# Mutating an antibody Fv against ribosome-binding factor A

The target was ribosome-binding factor A from Chloroflexota: MTNRRLEKVNVNIQRILGTLINMKNQGEVLSPIVSVTEVKISPDFAIAKIFVSIMGDENSVKLCLDSLKNNSKVFRKELSENIYLKKVPKLIFLLDDTLDKVEKMNKLFENLEIPQK

The starting Fv, with its heavy chain (HC) and light chain (LC) each numbered sequentially: VH: DVQLQESGPSLVKPSQTLSLTCSVTGDGSLIQNWSWIRKFPGNRLEYMGYVSRKGKTYYNPSLKSRISITRDTSKNQYYLDLNSVTTEDTATYYCANVFLIYWGQGTLVTVSA VL: DIVLTQSPATLSVTPGNSVSLSCRASQSIRRNLHWYQQKSHESPRLLIKYAILRDSGIPSRFRGRGRGTRFRLSINSVETEDFGMYFCQQSKKLPWTFGGGTKLEIK

Computed backbone of the complex, before any changes:
């Protein structure tokens, strides 16, 4: 199994799972936007680490992450219904706060920015 | 890679049935829920419908009983049939997954006498 | 059906300048709005999903914003490869619908 094939599988899982998560969240009263920022599937397809960034205050982020973890089997089933994989991995959700830091910086510049050109 | 290829006739006469095939190939990921979309001259896009892995369908009411979307899972192929076509059905036809993330290259179908 | 109205129909820009494209929905679609680019002789390419999230591999000069009924796509410092058609699409209610498109062309 080449690194190129694993990376393509990672990208496909990222795109589909990101859609599945947000489709569920946009149907609920409390609906933070979730970005799947990275997927790392093991070469044997046993597990996949799902890195997420969640837009919201600290409390909403914690609740959403816990919901993702508690519903991992549901998302695993939905993933298998939308992508054929030789083996459907167990999903491990991990918080990625890198996007949140970039967004905070971008908001600061947008609010205080003076045009340089 | 997930590869999508539409195939079928490029010219269909009015009143006939337009029949297209979407073939899905590639390694590692096979899309299991499929949509058909068409783009008319003048850049108007219309969502036509989908078929799911379990055979559930949805059809745009604008197409009503003229449309049928079916599948052959053993061939990994998905089919569009559009009955009783007119020149207004001239368009580029695309297959895509149900979430419109993966798209085929499209095939132009012209309906003319 | 949910109607999406894009404006302007055509937007002429000199490369290096920035632009903003509008999409209005006939009813609230929350953040269920997606942006696509389509160049001549190509299939649509997903740019922005759920109003604000760039798809994998999309350059950071593309930014989406909005919710409810009003949405915008911004392209900072337009590059020559950015010219083409841009469509918004809603996934709130079937049938999915598309806006009429904005053509981004060189000035």
């Amino acid at each position: 199994m080449t690194n190129r094939r694993l990376e393509k599988v990672n990208v496909n899982i990222q795109r589909i799972l990101g859609t599945l998560i947000n489709m569920k969240n946009q149907g609920e009263v409390l609906s933070p936007i979730v970005s799947v920022t990275e997927v790392k599937i093991s070469p044997d397809f046993a597990i996949a680490k799902i890195f997420v960034s969640i837009m919201g205050d600290e409390n909403s982020v914690k609740l959403c992450l816990d919901s993702l973890k508690n519903n991992s089997k549901v998302f695993r089933k939905e993933l298998s219904e939308n992508i054929y994989l030789k083996k459907v991995p167990k999903l491990i959700f991990l918080l990625d706060d890198t996007l949140d830091k970039v967004e905070k910086m971008n908001k600061l510049f947008e609010n205080l920015e003076i045009p340089q050109k | 890679d997930v590869q999508l290829q539409e195939s079928g006739p490029s010219l269909v006469k009015p009143s006939q049935t337009l029949s297209l095939t979407c073939s899905v190939t590639g390694d590692g990921s096979l899309i299991q829920n499929w949509s058909w979309i068409r783009k008319f001259p003048g850049n108007r896009l219309e969502y036509m419908g989908y078929v799911s892995r379990k055979g559930k369908t949805y059809y745009n009411p604008s197409l009503k009983s003229r449309i049928s979307i079916t599948r052959d899972t053993s061939k990994n192929q998905y089919y569009l049939d559009l009955n009783s076509v007119t020149t207004e059905d001239t368009a580029t036809y695309y297959c895509a997954n149900v979430f419109l993330i993966y798209w085929g290259q499209g095939t132009l179908v012209t309906v003319s006498a | 059906d949910i109607v999406l109205t894009q404006s302007p129909a055509t937007l002429s820009v000199t490369p290096g300048n920035s632009v903003s494209l509008s999409c209005r929905a006939s009813q609230s679609i929350r953040r269920n709005l997606h942006w696509y680019q389509q160049k001549s002789h190509e299939s649509p390419r997903l740019l922005i999903k759920y109003a604000i999230l760039r798809d994998s591999g999309i350059p950071s000069r593309f930014r989406g914003r909005g919710r409810g009924t009003r949405f915008r796509l911004s392209i900072n410092s337009v590059e020559t490869e950015d010219f083409g058609m841009y469509f918004c699409q809603q996934s709130k209610k079937l049938p999915w619908t598309f806006g009429g498109g904005t053509k981004l062309e060189i000035k």

All structures and binding outcomes here came from computation, and none was measured.

## 1. HC F99Y

HC Phe99, in CDR-H3, lay against target Ile16, Thr19, Leu20, Met23 and Asn82. With tyrosine there, the design was predicted to bind worse than the starting sequence. It could not be placed reliably on the target, but a hydroxyl group was plausibly unwelcome in this largely nonpolar patch.

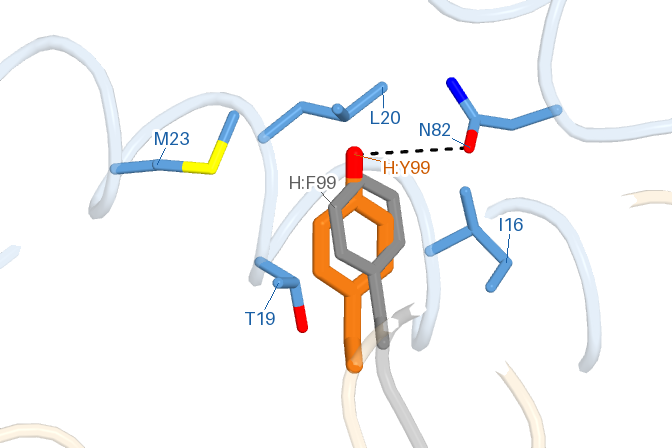
HC F99Y, with the old side chain in gray, the new one in orange, and target Ile16, Thr19, Leu20, Met23 and Asn82 in blue. Dashes in these pictures mark polar contacts in a single prediction; the discussion ignores those that don't recur across predictions.

## 2. LC Y50F

LC Tyr50, in CDR-L2, touched target Asn22 and Gln26. Removing its hydroxyl gave a better predicted binder, which became the parent sequence. Phenylalanine contacted Thr19, Asn22 and Met23, suggesting that a wholly nonpolar ring settled more comfortably against this helix.

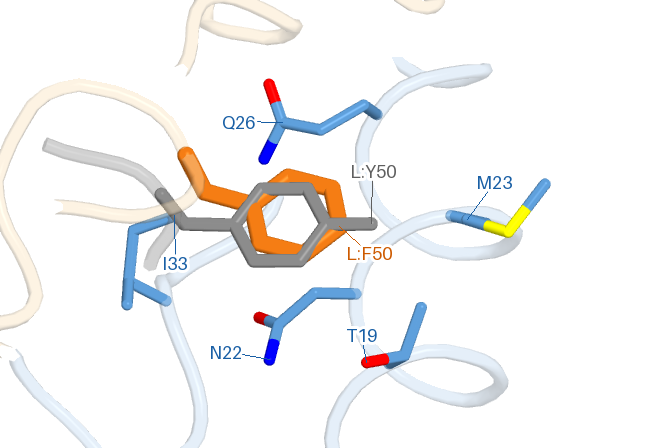
LC Y50F beside target Thr19, Asn22, Met23, Gln26 and Ile33.

## 3. HC I101V

HC Ile101, in CDR-H3, rested against target Arg15. The valine design was predicted to bind worse than the parent sequence. Valine kept that contact, and HC Arg53 gained a hydrogen bond to the backbone of target Ser80, so the contacts did not explain the decline.

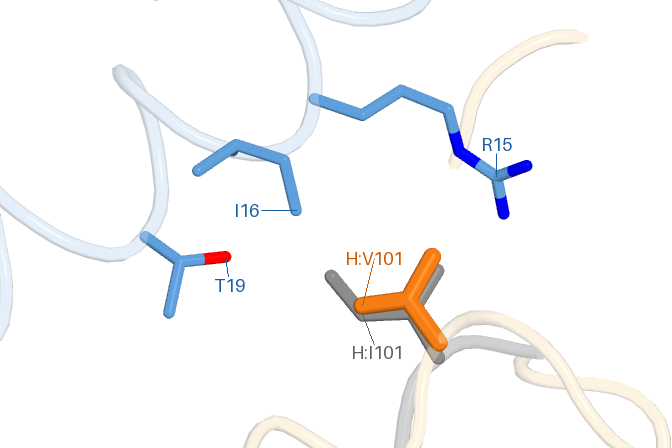
HC I101V with target Arg15, Ile16 and Thr19.

## 4. LC F50E

LC Phe50 covered target Thr19, Asn22 and Met23. Glutamate in its place made a far poorer predicted binder. No dependable binding geometry emerged, and the likely cost was trading a broad ring for a charge against uncharged residues.

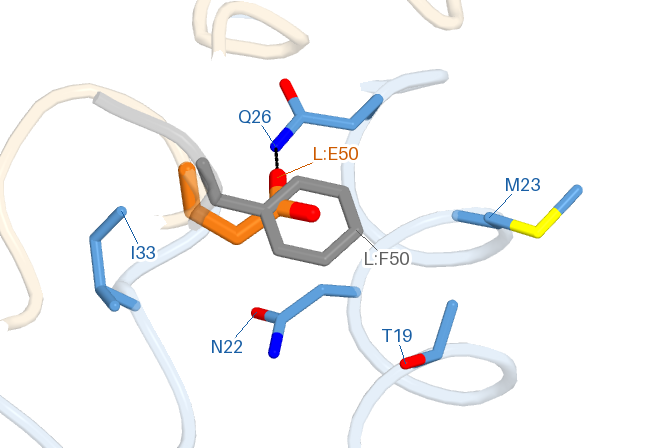
LC F50E near target Thr19, Asn22, Met23, Gln26 and Ile33.

## 5. HC Q32I

HC Gln32, in CDR-H1, touched target Asn82, Ile83 and Tyr84 and shared a backbone hydrogen bond with Asn82. The isoleucine design was predicted to bind better and became the new parent sequence. Ile32 lay against Glu81, Asn82 and Tyr84. Its branched, nonpolar side chain may have fitted this helix end well enough to offset both the lost hydrogen bond and a close approach of HC Lys54 to the like-charged target Lys77.

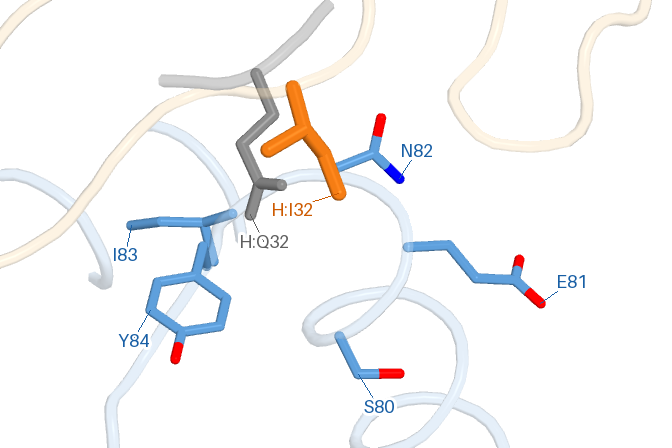
HC Q32I alongside target Ser80, Glu81, Asn82, Ile83 and Tyr84.

## 6. HC S29R

HC Ser29, in CDR-H1, hydrogen-bonded to target Asn12 and touched Ile83. Arginine here yielded a poorer predicted binder than the parent sequence. It lost both interactions and only grazed Tyr84, probably because it was too long for the space serine had occupied.

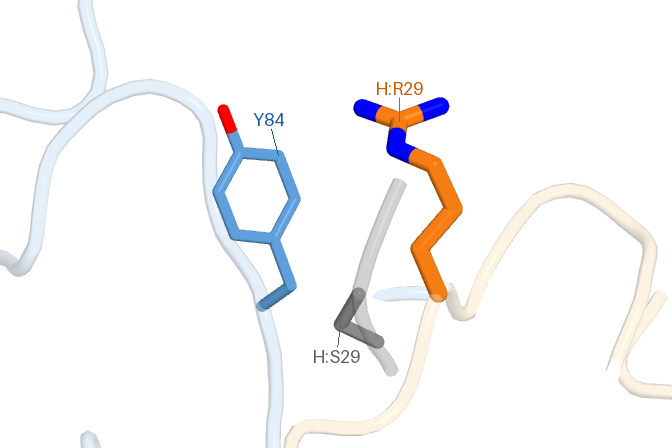
HC S29R near target Tyr84, with the old binder superimposed on the new pose.

## 7. LC D55P

LC Asp55, in CDR-L2, formed a salt bridge with target Arg15. The proline design was predicted to bind far worse. Proline made no lasting contact with the target, and although HC Lys54 no longer sat close to target Lys77, that relief apparently could not repay the lost charge pair.

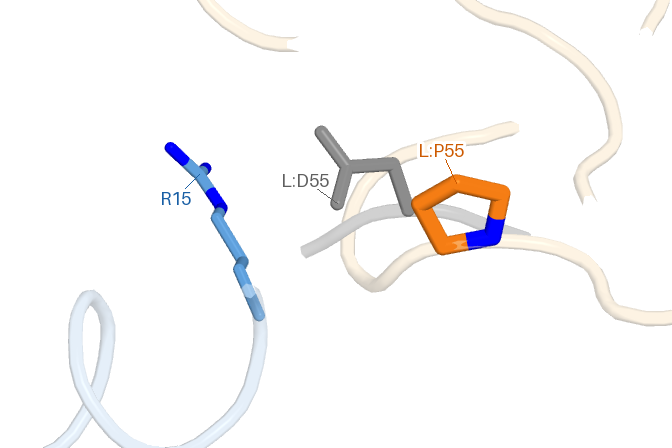
LC D55P and target Arg15.

## 8. HC F99I

HC Phe99 spanned target Ile16, Thr19, Leu20, Met23 and Asn82. When it became isoleucine, the design was predicted to bind far worse than the parent sequence. Isoleucine reached only Ile16 and Thr19. Taken with F99Y, this suggested that the site needed both the reach of a ring and a nonpolar tip.

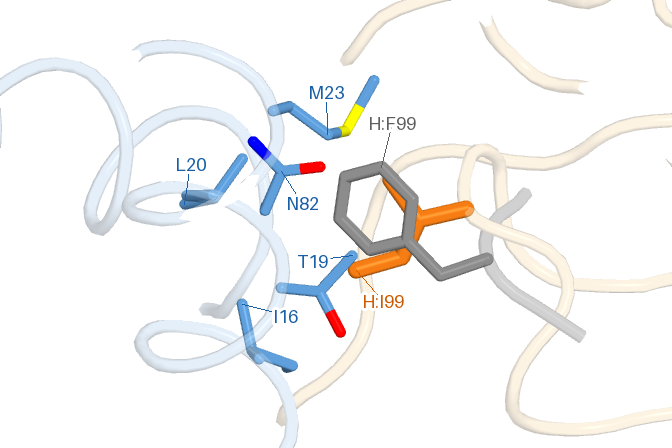
HC F99I among target Ile16, Thr19, Leu20, Met23 and Asn82.

## 9. LC F50R

In the current parent sequence, LC Phe50 touched target Gln26 as well as Thr19, Asn22 and Met23. Arginine made a far poorer predicted binder, whose position on the target remained uncertain. Since both charges had now fared badly, the site seemed to prefer a neutral ring.

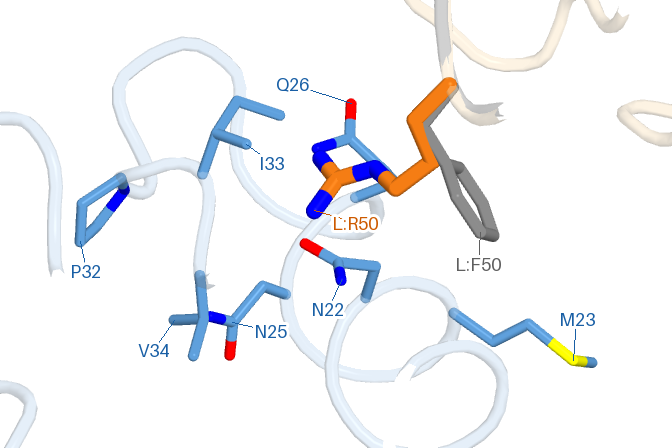
LC F50R superimposed on the earlier design's pose, with target Asn22, Met23, Asn25, Gln26, Pro32, Ile33 and Val34.

## 10. LC D55G

This mutation put glycine in place of LC Asp55, the salt-bridge partner of target Arg15. The design was predicted to bind far worse. Glycine held no consistent target contact, though HC Arg53 picked up one with target Tyr84. Rigid proline and flexible glycine had fared alike, which pointed to the missing carboxylate as the cause.

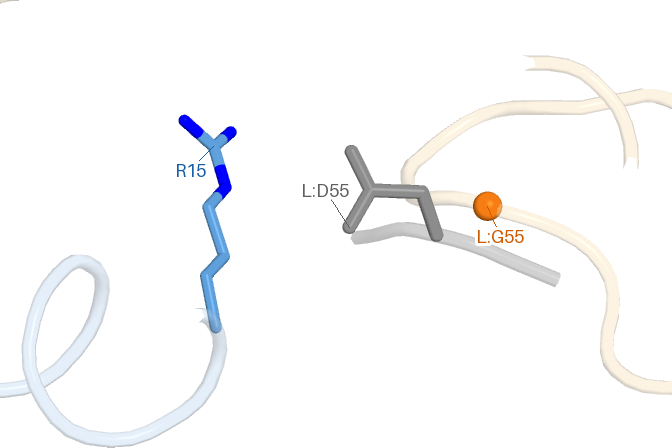
LC D55G and target Arg15.

## 11. HC N33D

HC Asn33, in CDR-H1, hydrogen-bonded to target Asn82 and the backbone of Glu81. Aspartate produced a far poorer predicted binder than the parent sequence, and the modelled complex was unreliable. Despite its similar shape, aspartate lacks the amide's hydrogen-bond donor, and its charge may also have been repelled by Glu81.

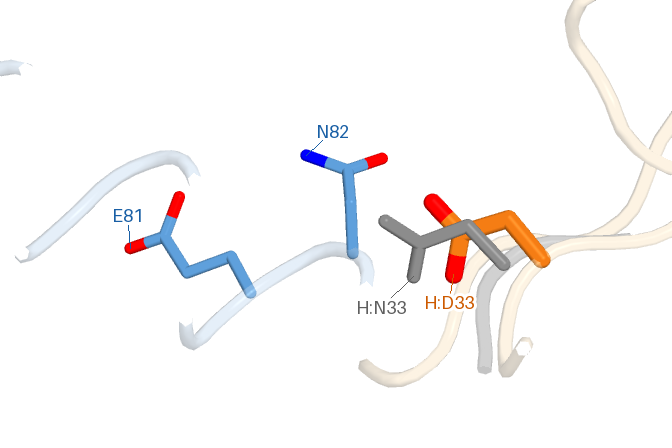
HC N33D next to target Glu81 and Asn82.

## 12. HC I101V

HC Ile101, still against target Arg15, was again shortened to valine, now in a parent sequence carrying HC Q32I. This time the design was predicted to bind far worse. Valine once more touched Arg15, leaving the result unexplained by contacts, although isoleucine's extra carbon may have covered the arginine more fully.

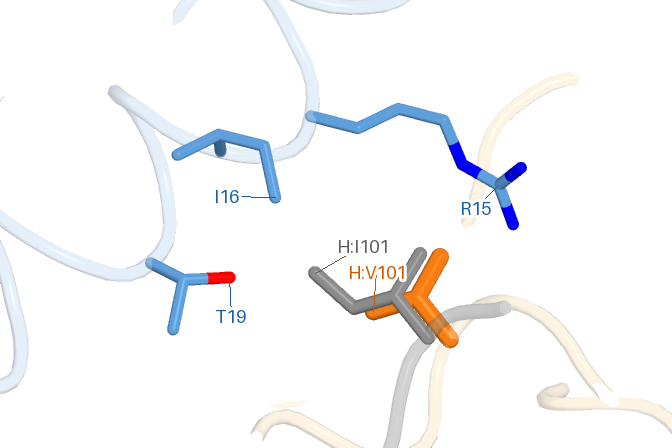
HC I101V with target Arg15, Ile16 and Thr19.

## 13. HC Y102D

HC Tyr102, in CDR-H3, hydrogen-bonded to target Asn12 and leaned on Arg15. The aspartate design was a poorer predicted binder than the parent sequence. Asp102 formed a salt bridge with Arg15, but the Fv shifted. HC Leu30 gained contact with target Asn12, while HC Ile32 lost Glu81 and Asn82 and LC Phe50 lost Gln26. The new charge pair seemed a poor exchange for a tyrosine that helped hold the orientation.

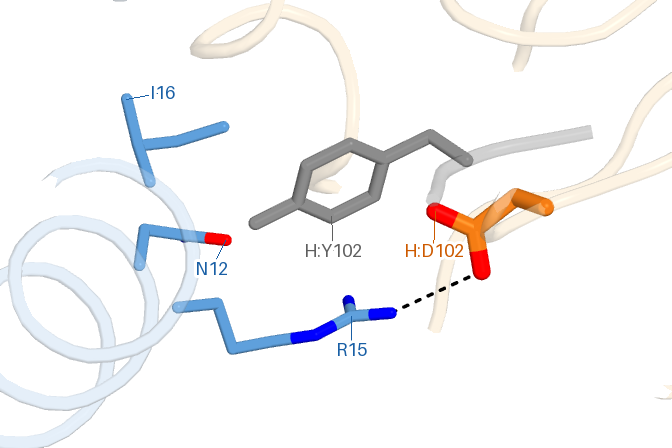
HC Y102D facing target Asn12, Arg15 and Ile16.

## 14. LC I52A

LC Ile52, in CDR-L2, touched target Ile33 and Met55. With alanine, the design was predicted to bind better, and it took over as the parent sequence. Ala52 only brushed Ile33, but HC Asp1 gained contact with target Lys8, and HC Asp27 lay against target Arg5 in a salt bridge also seen in the starting design. Trimming bulk at one edge may have let the Fv sit better at another.

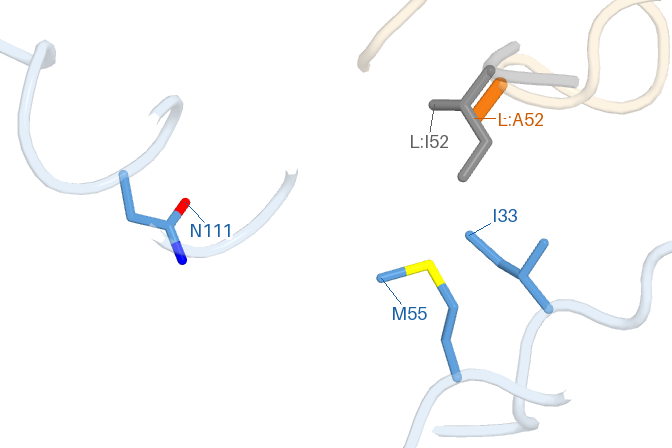
LC I52A with target Ile33, Met55 and Asn111.

## 15. LC D55P

Proline again replaced LC Asp55, which still paired with target Arg15, this time alongside LC Ala52. The result was a far poorer predicted binder than the parent sequence. No trustworthy arrangement was found, consistent with a continued need for that salt bridge.

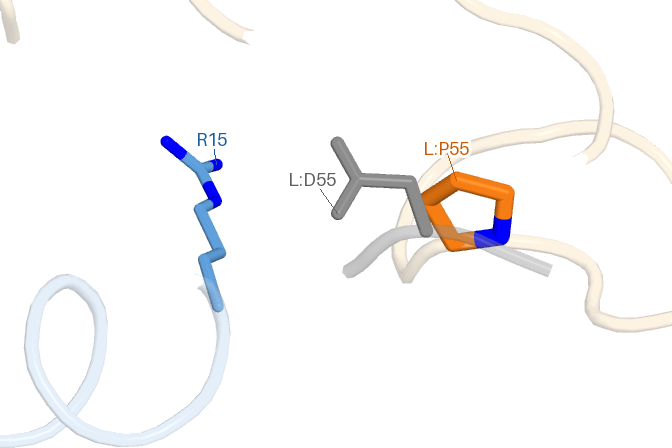
LC D55P and target Arg15.

## 16. HC I32G

HC Ile32 now rested on target Glu81 and Asn82. Changed to glycine, it left the design predicted to bind far worse than the parent sequence. Gly32 merely skimmed Asn82 and Tyr84, and the Fv moved: HC Asp27 switched its salt bridge from target Arg5 to Lys8, and HC Asp1 lost Lys8. A substantial side chain here probably braced CDR-H1 against the target.

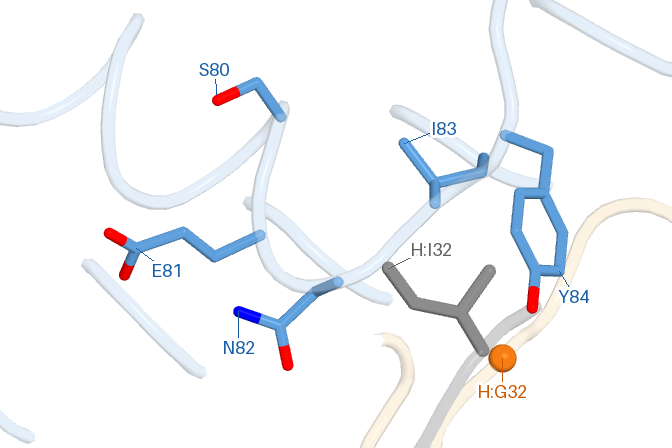
HC I32G alongside target Ser80, Glu81, Asn82, Ile83 and Tyr84.

## What the predictions favored

The best sequence was design 14, carrying HC Q32I and LC Y50F/I52A: VH: DVQLQESGPSLVKPSQTLSLTCSVTGDGSLIINWSWIRKFPGNRLEYMGYVSRKGKTYYNPSLKSRISITRDTSKNQYYLDLNSVTTEDTATYYCANVFLIYWGQGTLVTVSA VL: DIVLTQSPATLSVTPGNSVSLSCRASQSIRRNLHWYQQKSHESPRLLIKFAALRDSGIPSRFRGRGRGTRFRLSINSVETEDFGMYFCQQSKKLPWTFGGGTKLEIK

It was predicted to bind far better than the starting Fv, with a confidently modelled interface.

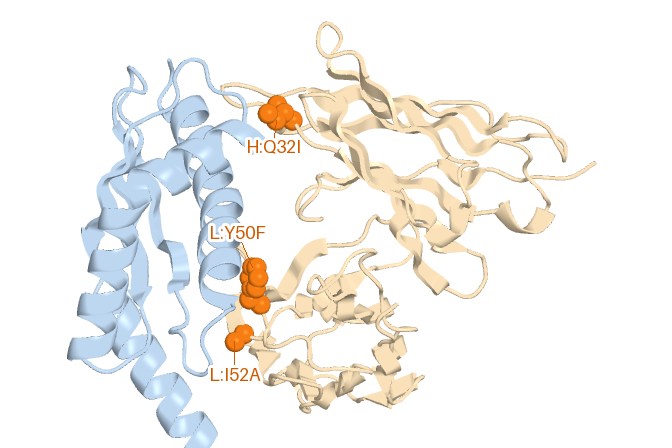
The final complex, with the target in pale blue, the binder in pale orange, and side chains that differ from the start as orange spheres.

The predictions favored nonpolar rings on the target helix running from Ile16 to Gln26. Phenylalanine did best at both HC 99, over Ile16 and Leu20, and LC 50, over Thr19 and Met23. Beside them, target Arg15 was best served by a carboxylate at LC 55, isoleucine at HC 101 and tyrosine at HC 102, which also hydrogen-bonded to Asn12.

Around target Glu81 and Asn82, the preferred partners were a branched hydrophobic residue at HC 32 and a neutral amide at HC 33. A small hydrogen-bonding serine suited HC 29, between Asn12 and Ile83, and alanine suited LC 52, near Ile33.

The changes to avoid, by these predictions, were a hydroxyl on either phenylalanine, a charge at LC 50, an acid at HC 33 or 102, arginine at HC 29, smaller side chains at HC 32, 99 or 101, and loss of the salt bridge from LC Asp55 to target Arg15.